The target is the hydrogenase maturation factor HypA from Gammaproteobacteria.

Target sequence: MHELSISLKTIDLVVEQAQKHHYRKVTKITLSVGVLSCIEPEALRTGLEMASRETIAQDAEVVIETLPAIAVCQGCRHQFAIENYQDSCPQCHSYQLTVQQGEELQVKHIEVE

Starting minibinder sequence: MKNKKSIEEYEVDDYYIIVYVQEVEEKDKKGKIKIKLVITIIWSPKKNKEKAKKKLKKLLKKQ

Predicted starting complex, target first:
Amino acid sequence: MHELSISLKTIDLVVEQAQKHHYRKVTKITLSVGVLSCIEPEALRTGLEMASRETIAQDAEVVIETLPAIAVCQGCRHQFAIENYQDSCPQCHSYQLTVQQGEELQVKHIEVE
Amino acid sequence: MKNKKSIEEYEVDDYYIIVYVQEVEEKDKKGKIKIKLVITIIWSPKKNKEKAKKKLKKLLKKQ
Repeated sequence: MHELSISLKTIDLVVEQAQKHHYRKVTKITLSVGVLSCIEPEALRTGLEMASRETIAQDAEVVIETLPAIAVCQGCRHQFAIENYQDSCPQCHSYQLTVQQGEELQVKHIEVE
Repeated sequence: MKNKKSIEEYEVDDYYIIVYVQEVEEKDKKGKIKIKLVITIIWSPKKNKEKAKKKLKKLLKKQ
């Protein structure tokens, strides 16, 4: 459900922008999925395919890349790869962390005709 | 070469969404100039909304 709602809105935005700029077809959509985004890549792929039906994005190639999550410890400033929000700093064991990347879903770019 | 840019914002459920659009000229492998539409859509958790707004304002001013 979550991934389908995101897919529907994403396709709406992609199609709207392509049409606004006078393109007639979207041929490729490249996305980045953050590890901490709580979005399943294959569910997103399926949702995007379903959402694109009967739009100018139908049959577009969908490329999904995974973006690692990076956190910085607020106490000791150590930077590390984080796999979930329950992790602690591996250096000082603090839970006071700032996540700098890996929380977002991003369409990086599309290709159009 | 000048590129057209636009920025739009939305809120949906627990997300703040930024849409940044830029037309870019690129040469293909045969040297022909091709206009590519670069659309960046960022689905940011709402907890990060104020950081995203500050970045958006800065992008609108800088080019």

All structures and effects on binding described here are computed predictions, and none has been tested by experiment.

## Design 1: K36V and I39F

The K36V/I39F variant is predicted to bind more weakly than the starting design, which serves as the baseline. On the binder's third strand, Ile39 lies against target Gln17 and Ile110, while binder Lys36 is peripheral. The variant has no reliable pose, so crowding by the phenyl ring is only a possible explanation.

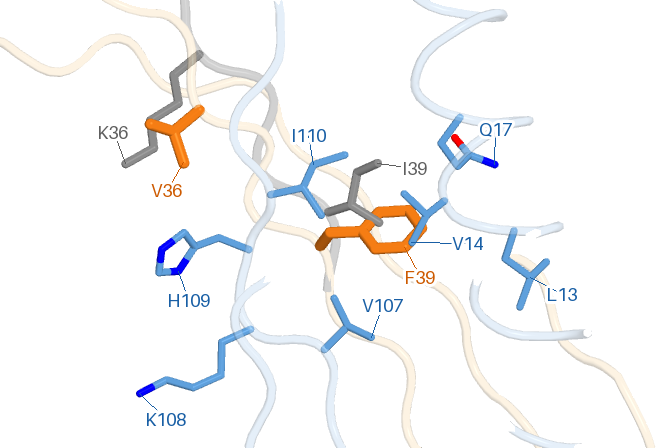
I39F and K36V near target Gln17 and Ile110, with old side chains gray, new ones orange and target residues blue. Throughout, dashed lines are the polar contacts of just the one model drawn; only those that persist from model to model count as bonds in the text.

## Design 2: E8K, I39V and S44D

Combining E8K, I39V and S44D is about neutral for predicted binding, and the baseline stands. Binder Val39 keeps isoleucine's contacts with less bulk. Binder Lys8 replaces a salt bridge to target Lys20 with a pairing of like charges, and binder Asp44 does the same to a hydrogen bond with target Glu104. These repulsions may be mild, or offset by the valine.

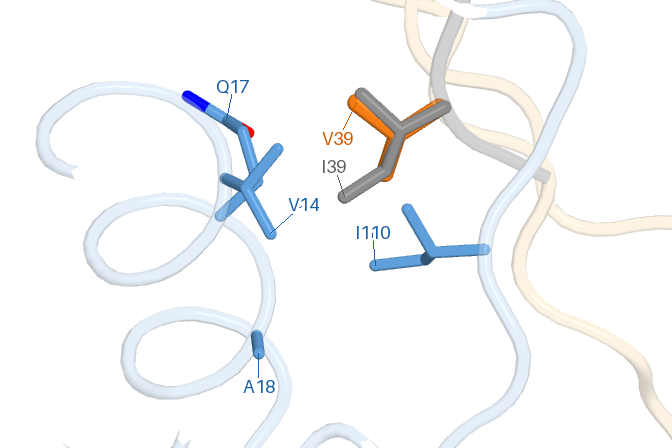
I39V among target Val14, Gln17, Ala18 and Ile110.

## Design 3: V12T and L37E

A binder with V12T and L37E is a weaker predicted hit than the baseline and is set aside. Binder Val12 only grazes the target, whereas binder Leu37 rests on target His21 and Tyr23. A carboxylate plausibly suits these rings poorly, although no dependable pose emerges to show it.

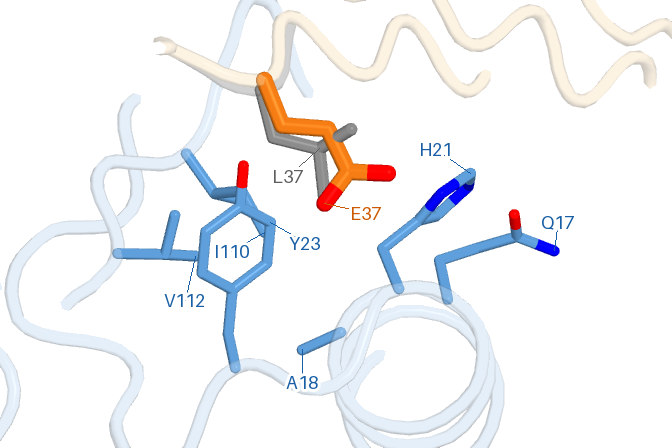
L37E beside target His21, Tyr23 and Val112.

## Design 4: S6M and L37F

Introduced into the baseline, S6M and L37F produce a loss in modeled binding and are dropped. Binder Ser6 scarcely reaches target Gln17, so suspicion again falls on binder position 37. Phenylalanine preserves hydrophobicity there, hinting that shape also matters, but the variant's placement is uncertain.

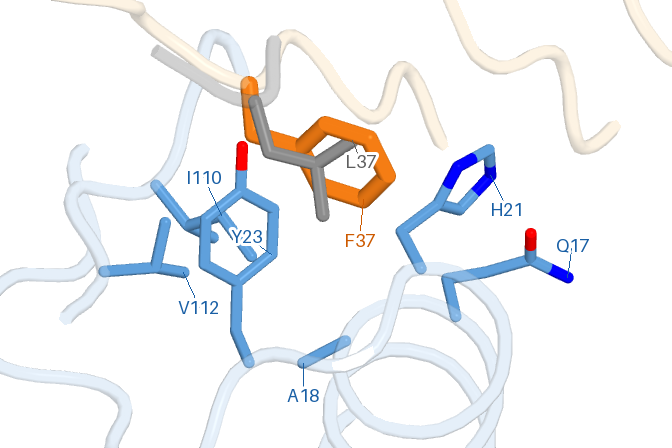
L37F near target Ala18, His21 and Tyr23.

## Design 5: E8D, I17Y and T40Y

The computed effect of E8D, I17Y and T40Y is unfavorable, leaving the baseline unchanged. The shorter binder Asp8 loses target Gln17 and Lys20, and binder Tyr40 gives up threonine's packing on target Gln106 and hydrogen bond to the target Lys108 backbone. New contacts, including binder Tyr17 against target Lys9, apparently fail to compensate.

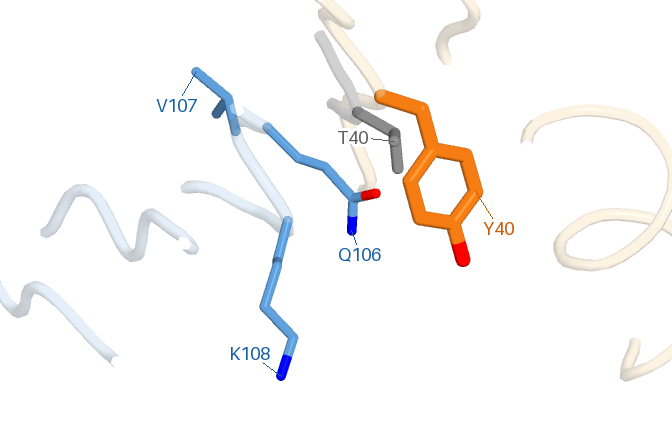
T40Y alongside target Gln106, Val107 and Lys108.

## Design 6: S6T, E23R, V38I and K47V

The S6T/E23R/V38I/K47V variant is a weaker predicted binder than the baseline and is discarded. Beforehand, binder Glu23 lies against target His21 and binder Lys47 pairs with target Glu103, while the other sites are marginal. Valine cannot form that salt bridge, but without a trustworthy pose the cause remains open.

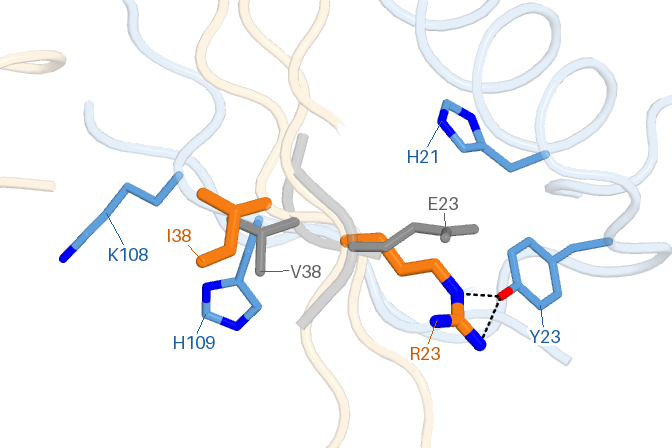
V38I and E23R with target His21, Tyr23, Lys108 and His109.

## Design 7: K34E, K36F and T40I

Together, K34E, K36F and T40I help predicted binding, and this design becomes the baseline. Binder Ile40 still rests on target Gln106, though threonine's hydrogen bond is gone, and binder Lys55 gains a hydrogen bond to the same glutamine. Binder positions 34 and 36 make little or no contact. Isoleucine, β-branched like threonine and unlike tyrosine, may support the third strand, but its contribution is not isolated.

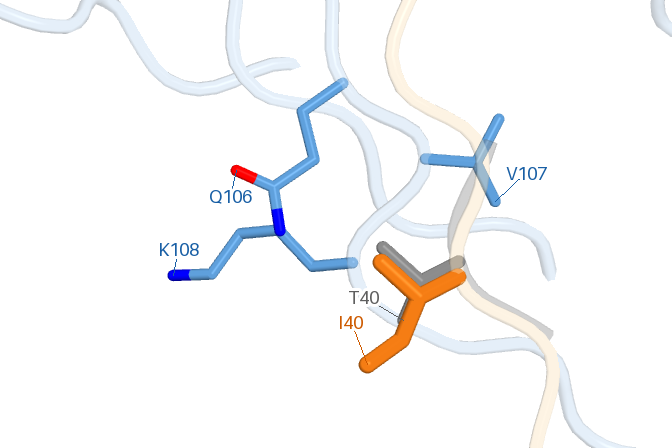
T40I beside target Gln106, Val107 and Lys108.

## Design 8: Y15F, V21A and E23W

A binder with Y15F, V21A and E23W is a far weaker predicted hit, so the baseline holds. No convincing pose is found, but each mutation alters a second-strand contact. Binder Tyr15 loses the hydroxyl available to bond with target His2, binder Val21 shrinks beside target Gln17, and a bulky indole replaces the side chain lying on target His21.

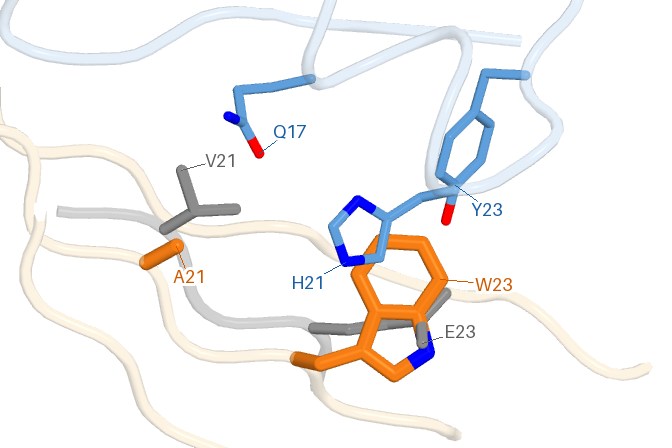
E23W and V21A, overlaid on the earlier pose, near target Gln17, His21 and Tyr23.

## Design 9: E8D, I35G and N48H

Introduced into the baseline, E8D, I35G and N48H produce a large loss in computed binding and are not kept. Binder Asp8 again loses the salt bridge to target Lys20, and binder His48 loses asparagine's hydrogen bond to target Glu103. Binder Gly35 trades a backbone bond to target Tyr23 for one to target Val112, but its flexibility may loosen the strand.

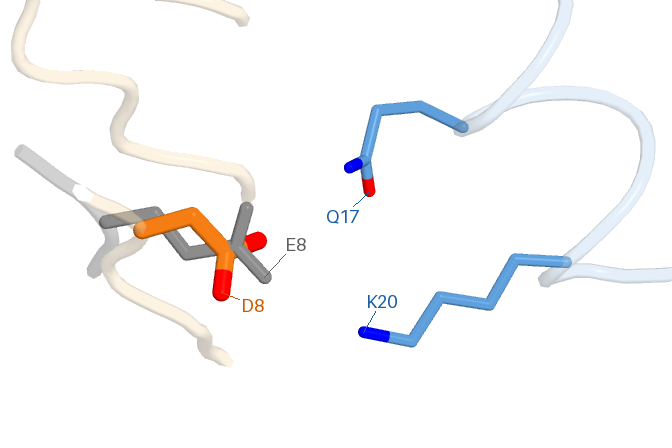
E8D near target Gln17 and Lys20.

## Design 10: I42T and P45N

The predicted effect of I42T and P45N is unfavorable, and both are dropped. Binder Ile42 and Pro45 lie against target Glu104 and Glu103 respectively, and neither polar replacement holds a steady contact. The binder shifts, and its Leu37 leaves target His21 and Tyr23, suggesting that the end of the third strand helps position the rest.

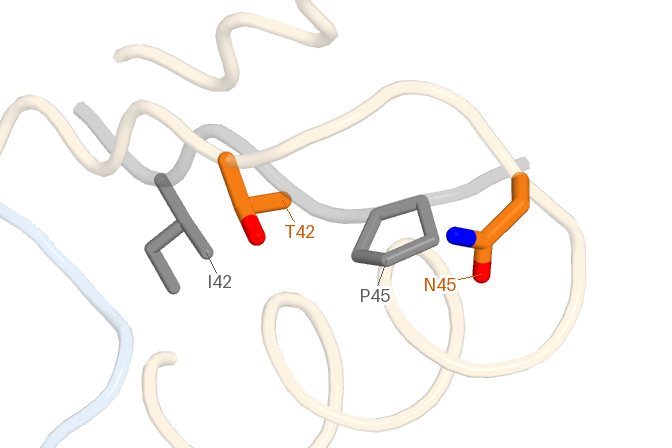
I42T and P45N, with the old binder overlaid on the new pose and no target residue close enough to draw.

## Design 11: I35A and P45W

The I35A/P45W variant is modeled as a weaker binder than the baseline, which stays. Binder Ala35 loses the backbone hydrogen bond to target Tyr23, and binder Trp45, despite its size, fails to replace proline's contact with target Glu103. Proline's compact, rigid ring may be what suits this site.

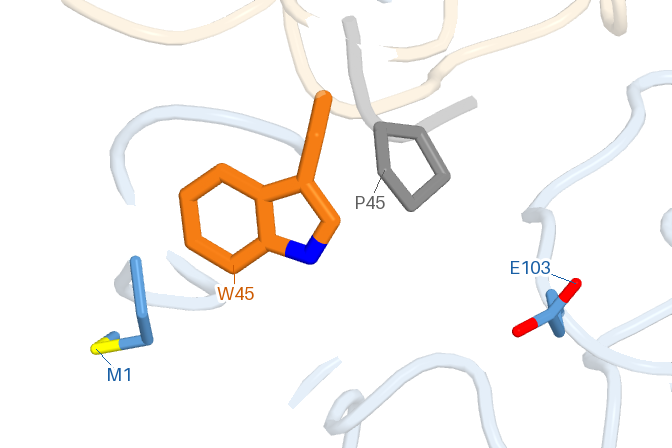
P45W with target Met1 and Glu103.

## Design 12: V12F and I39V

The V12F and I39V mutations help predicted binding and are carried forward. Where binder Val12 merely brushes target Lys9, the larger Phe12 reaches Ser5 on the target helix. Binder Val39 retains target Ile110, and binder Tyr15 regains contact with target Ile6. Added coverage of the helix is a plausible source of the gain, though the mutations act together.

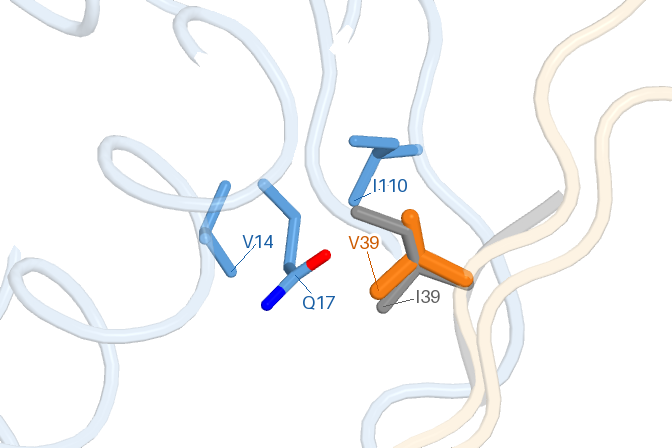
I39V among target Val14, Gln17 and Ile110.

## Design 13: Y10V, I17L, E23F and F36L

A binder with Y10V, I17L, E23F and F36L is a much weaker predicted hit than the baseline and is set aside. It lacks the binder Tyr10 ring that covers target Leu13 and, like design 8, has an aromatic residue at binder position 23. Either could matter, but the complex is too uncertain to tell.

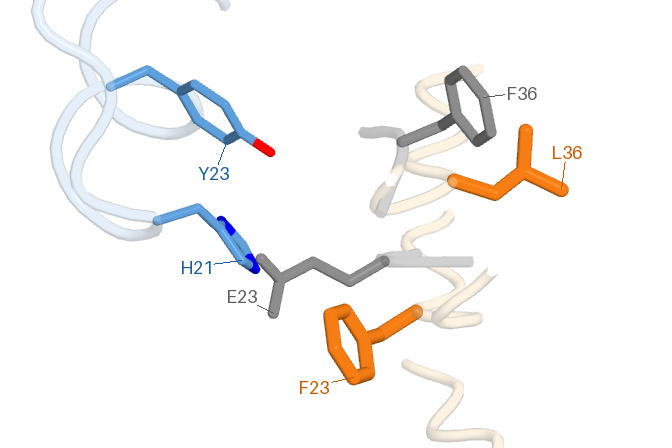
E23F and F36L, overlaid on the earlier pose, near target His21 and Tyr23.

## Design 14: V21T and E23L

Introduced into the baseline, V21T and E23L produce a gain in modeled binding, and both are retained. Binder Thr21 keeps valine's shape and packing against target Gln17, adds a hydrogen bond to it, and also meets target His21. Binder Leu23 contacts target Tyr23 as well as His21. The pair appears well matched to a surface where an amide adjoins aromatic rings.

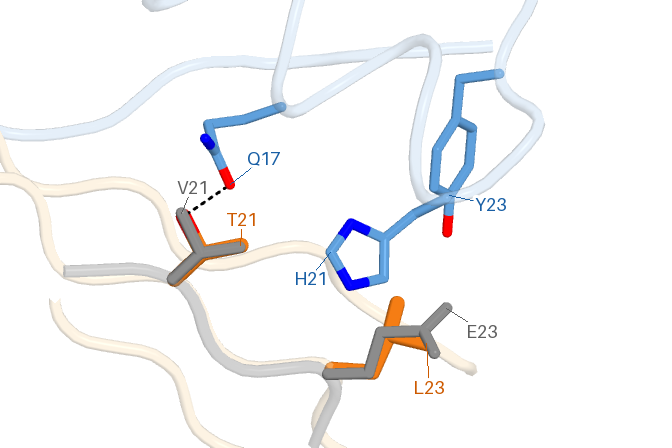
V21T and E23L beside target Gln17, His21 and Tyr23.

## Design 15: T21S and I41T

The computed effect of T21S and I41T is strongly unfavorable, and neither is kept. Binder Thr41 preserves backbone pairing with target Val107 but loses isoleucine's contact with target Leu13. Binder Ser21 exchanges packing on target His21 for a hydrogen bond, while binder Trp43 loses its bond to target Thr10. New polar contacts seem a poor substitute for nonpolar packing here.

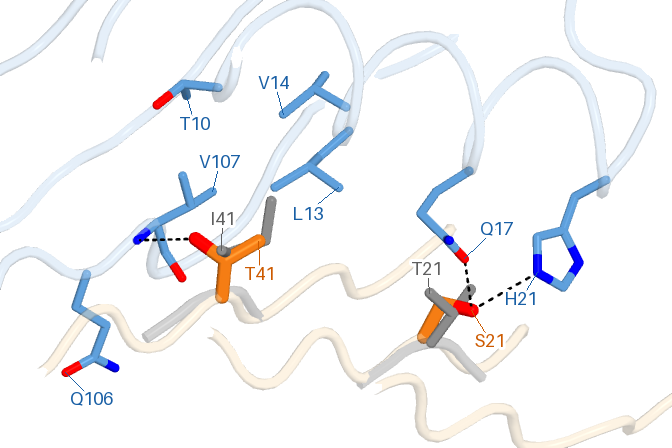
I41T and T21S with target Leu13, Gln17, His21 and Val107.

## Design 16: K30D and I35K

The K30D/I35K variant is predicted to bind about as well as the baseline and is not adopted. Binder loop position 30 has no steady contact in either form, and binder position 35 only skims target Tyr23. Such peripheral sites presumably leave charges exposed to water.

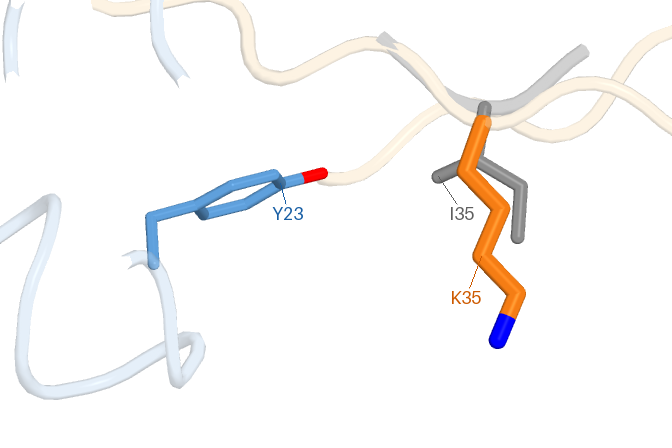
I35K near target Tyr23.

## Design 17: S6T, F36R, L59I and K62N

The combination of S6T, F36R, L59I and K62N helps predicted binding and becomes the baseline. Before and after, binder positions 6, 36 and 59 only graze target Gln17, Tyr23 and Gln106 respectively, and binder position 62 has no lasting contact. The contacts do not explain the gain.

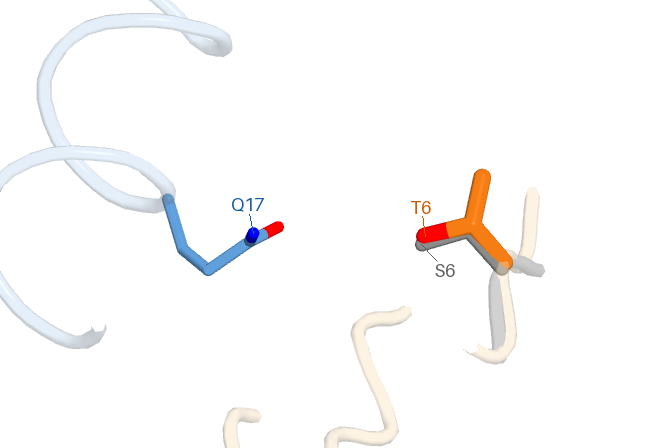
S6T near target Gln17.

## Design 18: F12T, V19N, L23N and I59Y

A binder with F12T, V19N, L23N and I59Y is a weaker predicted hit, so the baseline remains. Binder Thr12 loses the ring's contacts with target Ser5 and Lys9, and binder Asn19 loses valine's packing on target Leu13 and Gln17. Binder Asn23 leaves target His21 to hydrogen-bond with target Tyr23. Reduced nonpolar coverage of the helix probably outweighs that bond.

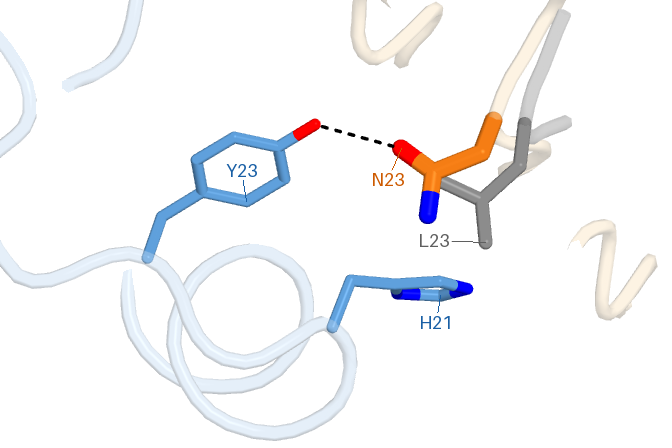
L23N beside target His21 and Tyr23.

## Design 19: L23R and K47R

The predicted net effect of L23R and K47R is negligible, and the baseline is kept. Binder Arg23 lies on target His21 as leucine does, perhaps through its aliphatic stem. Binder Arg47 turns a glancing contact with target Glu103 into a salt bridge and hydrogen-bonds to target Tyr85. The cost of desolvating and ordering a loop side chain may cancel those additions.

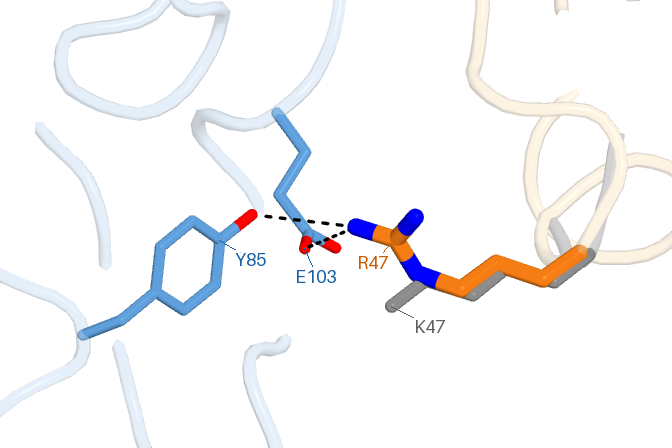
K47R with target Tyr85 and Glu103.

## What the predictions favor

Design 17 is the best overall, with far better predicted binding than the start. It carries S6T, V12F, V21T, E23L, K34E, K36R, I39V, T40I, L59I and K62N.

Final sequence: MKNKKTIEEYEFDDYYIIVYTQLVEEKDKKGKIEIRLVVIIIWSPKKNKEKAKKKLKKILKNQ

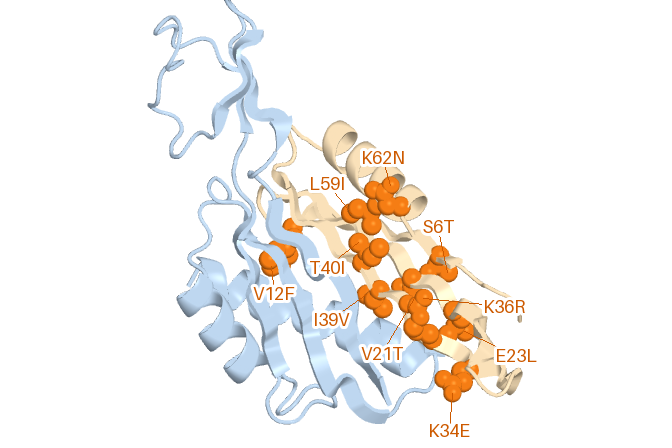
The final complex, with the target pale blue, the binder pale orange and side chains that differ from the start shown as orange spheres.

The predictions favor a binder that pairs with the target's strand while covering the adjacent helix. Binder Ile41 and Trp43 do both, forming backbone hydrogen bonds with target Val107 and Leu105 while their hydrophobic side chains reach target Leu13 and Ile6. Moderate aliphatic residues continue this surface, with binder Leu37 against target His21, Tyr23 and Val112, and binder Val39 against target Ile110.

Along the target helix, the models favor aromatic residues at binder positions 10, 12 and 15, valine at 19, threonine at 21 to bond with target Gln17, and leucine at 23, where arginine also appears tolerated. Polar contacts complete the interface: binder Glu8 meets target Lys20, binder Asn48 and Lys51 meet target Glu103, and binder Lys55 meets target Glu104 and Gln106.

Because every design combines mutations, the cautions are inferences. Predicted binding falls in designs with aromatic residues at binder positions 23, 37, 39 or 40, aspartate at 8, a replacement for Pro45, or polar residues at 12, 19, 37, 41 or 42. An added hydrogen bond looks most useful when, as with binder Thr21, the existing packing is preserved.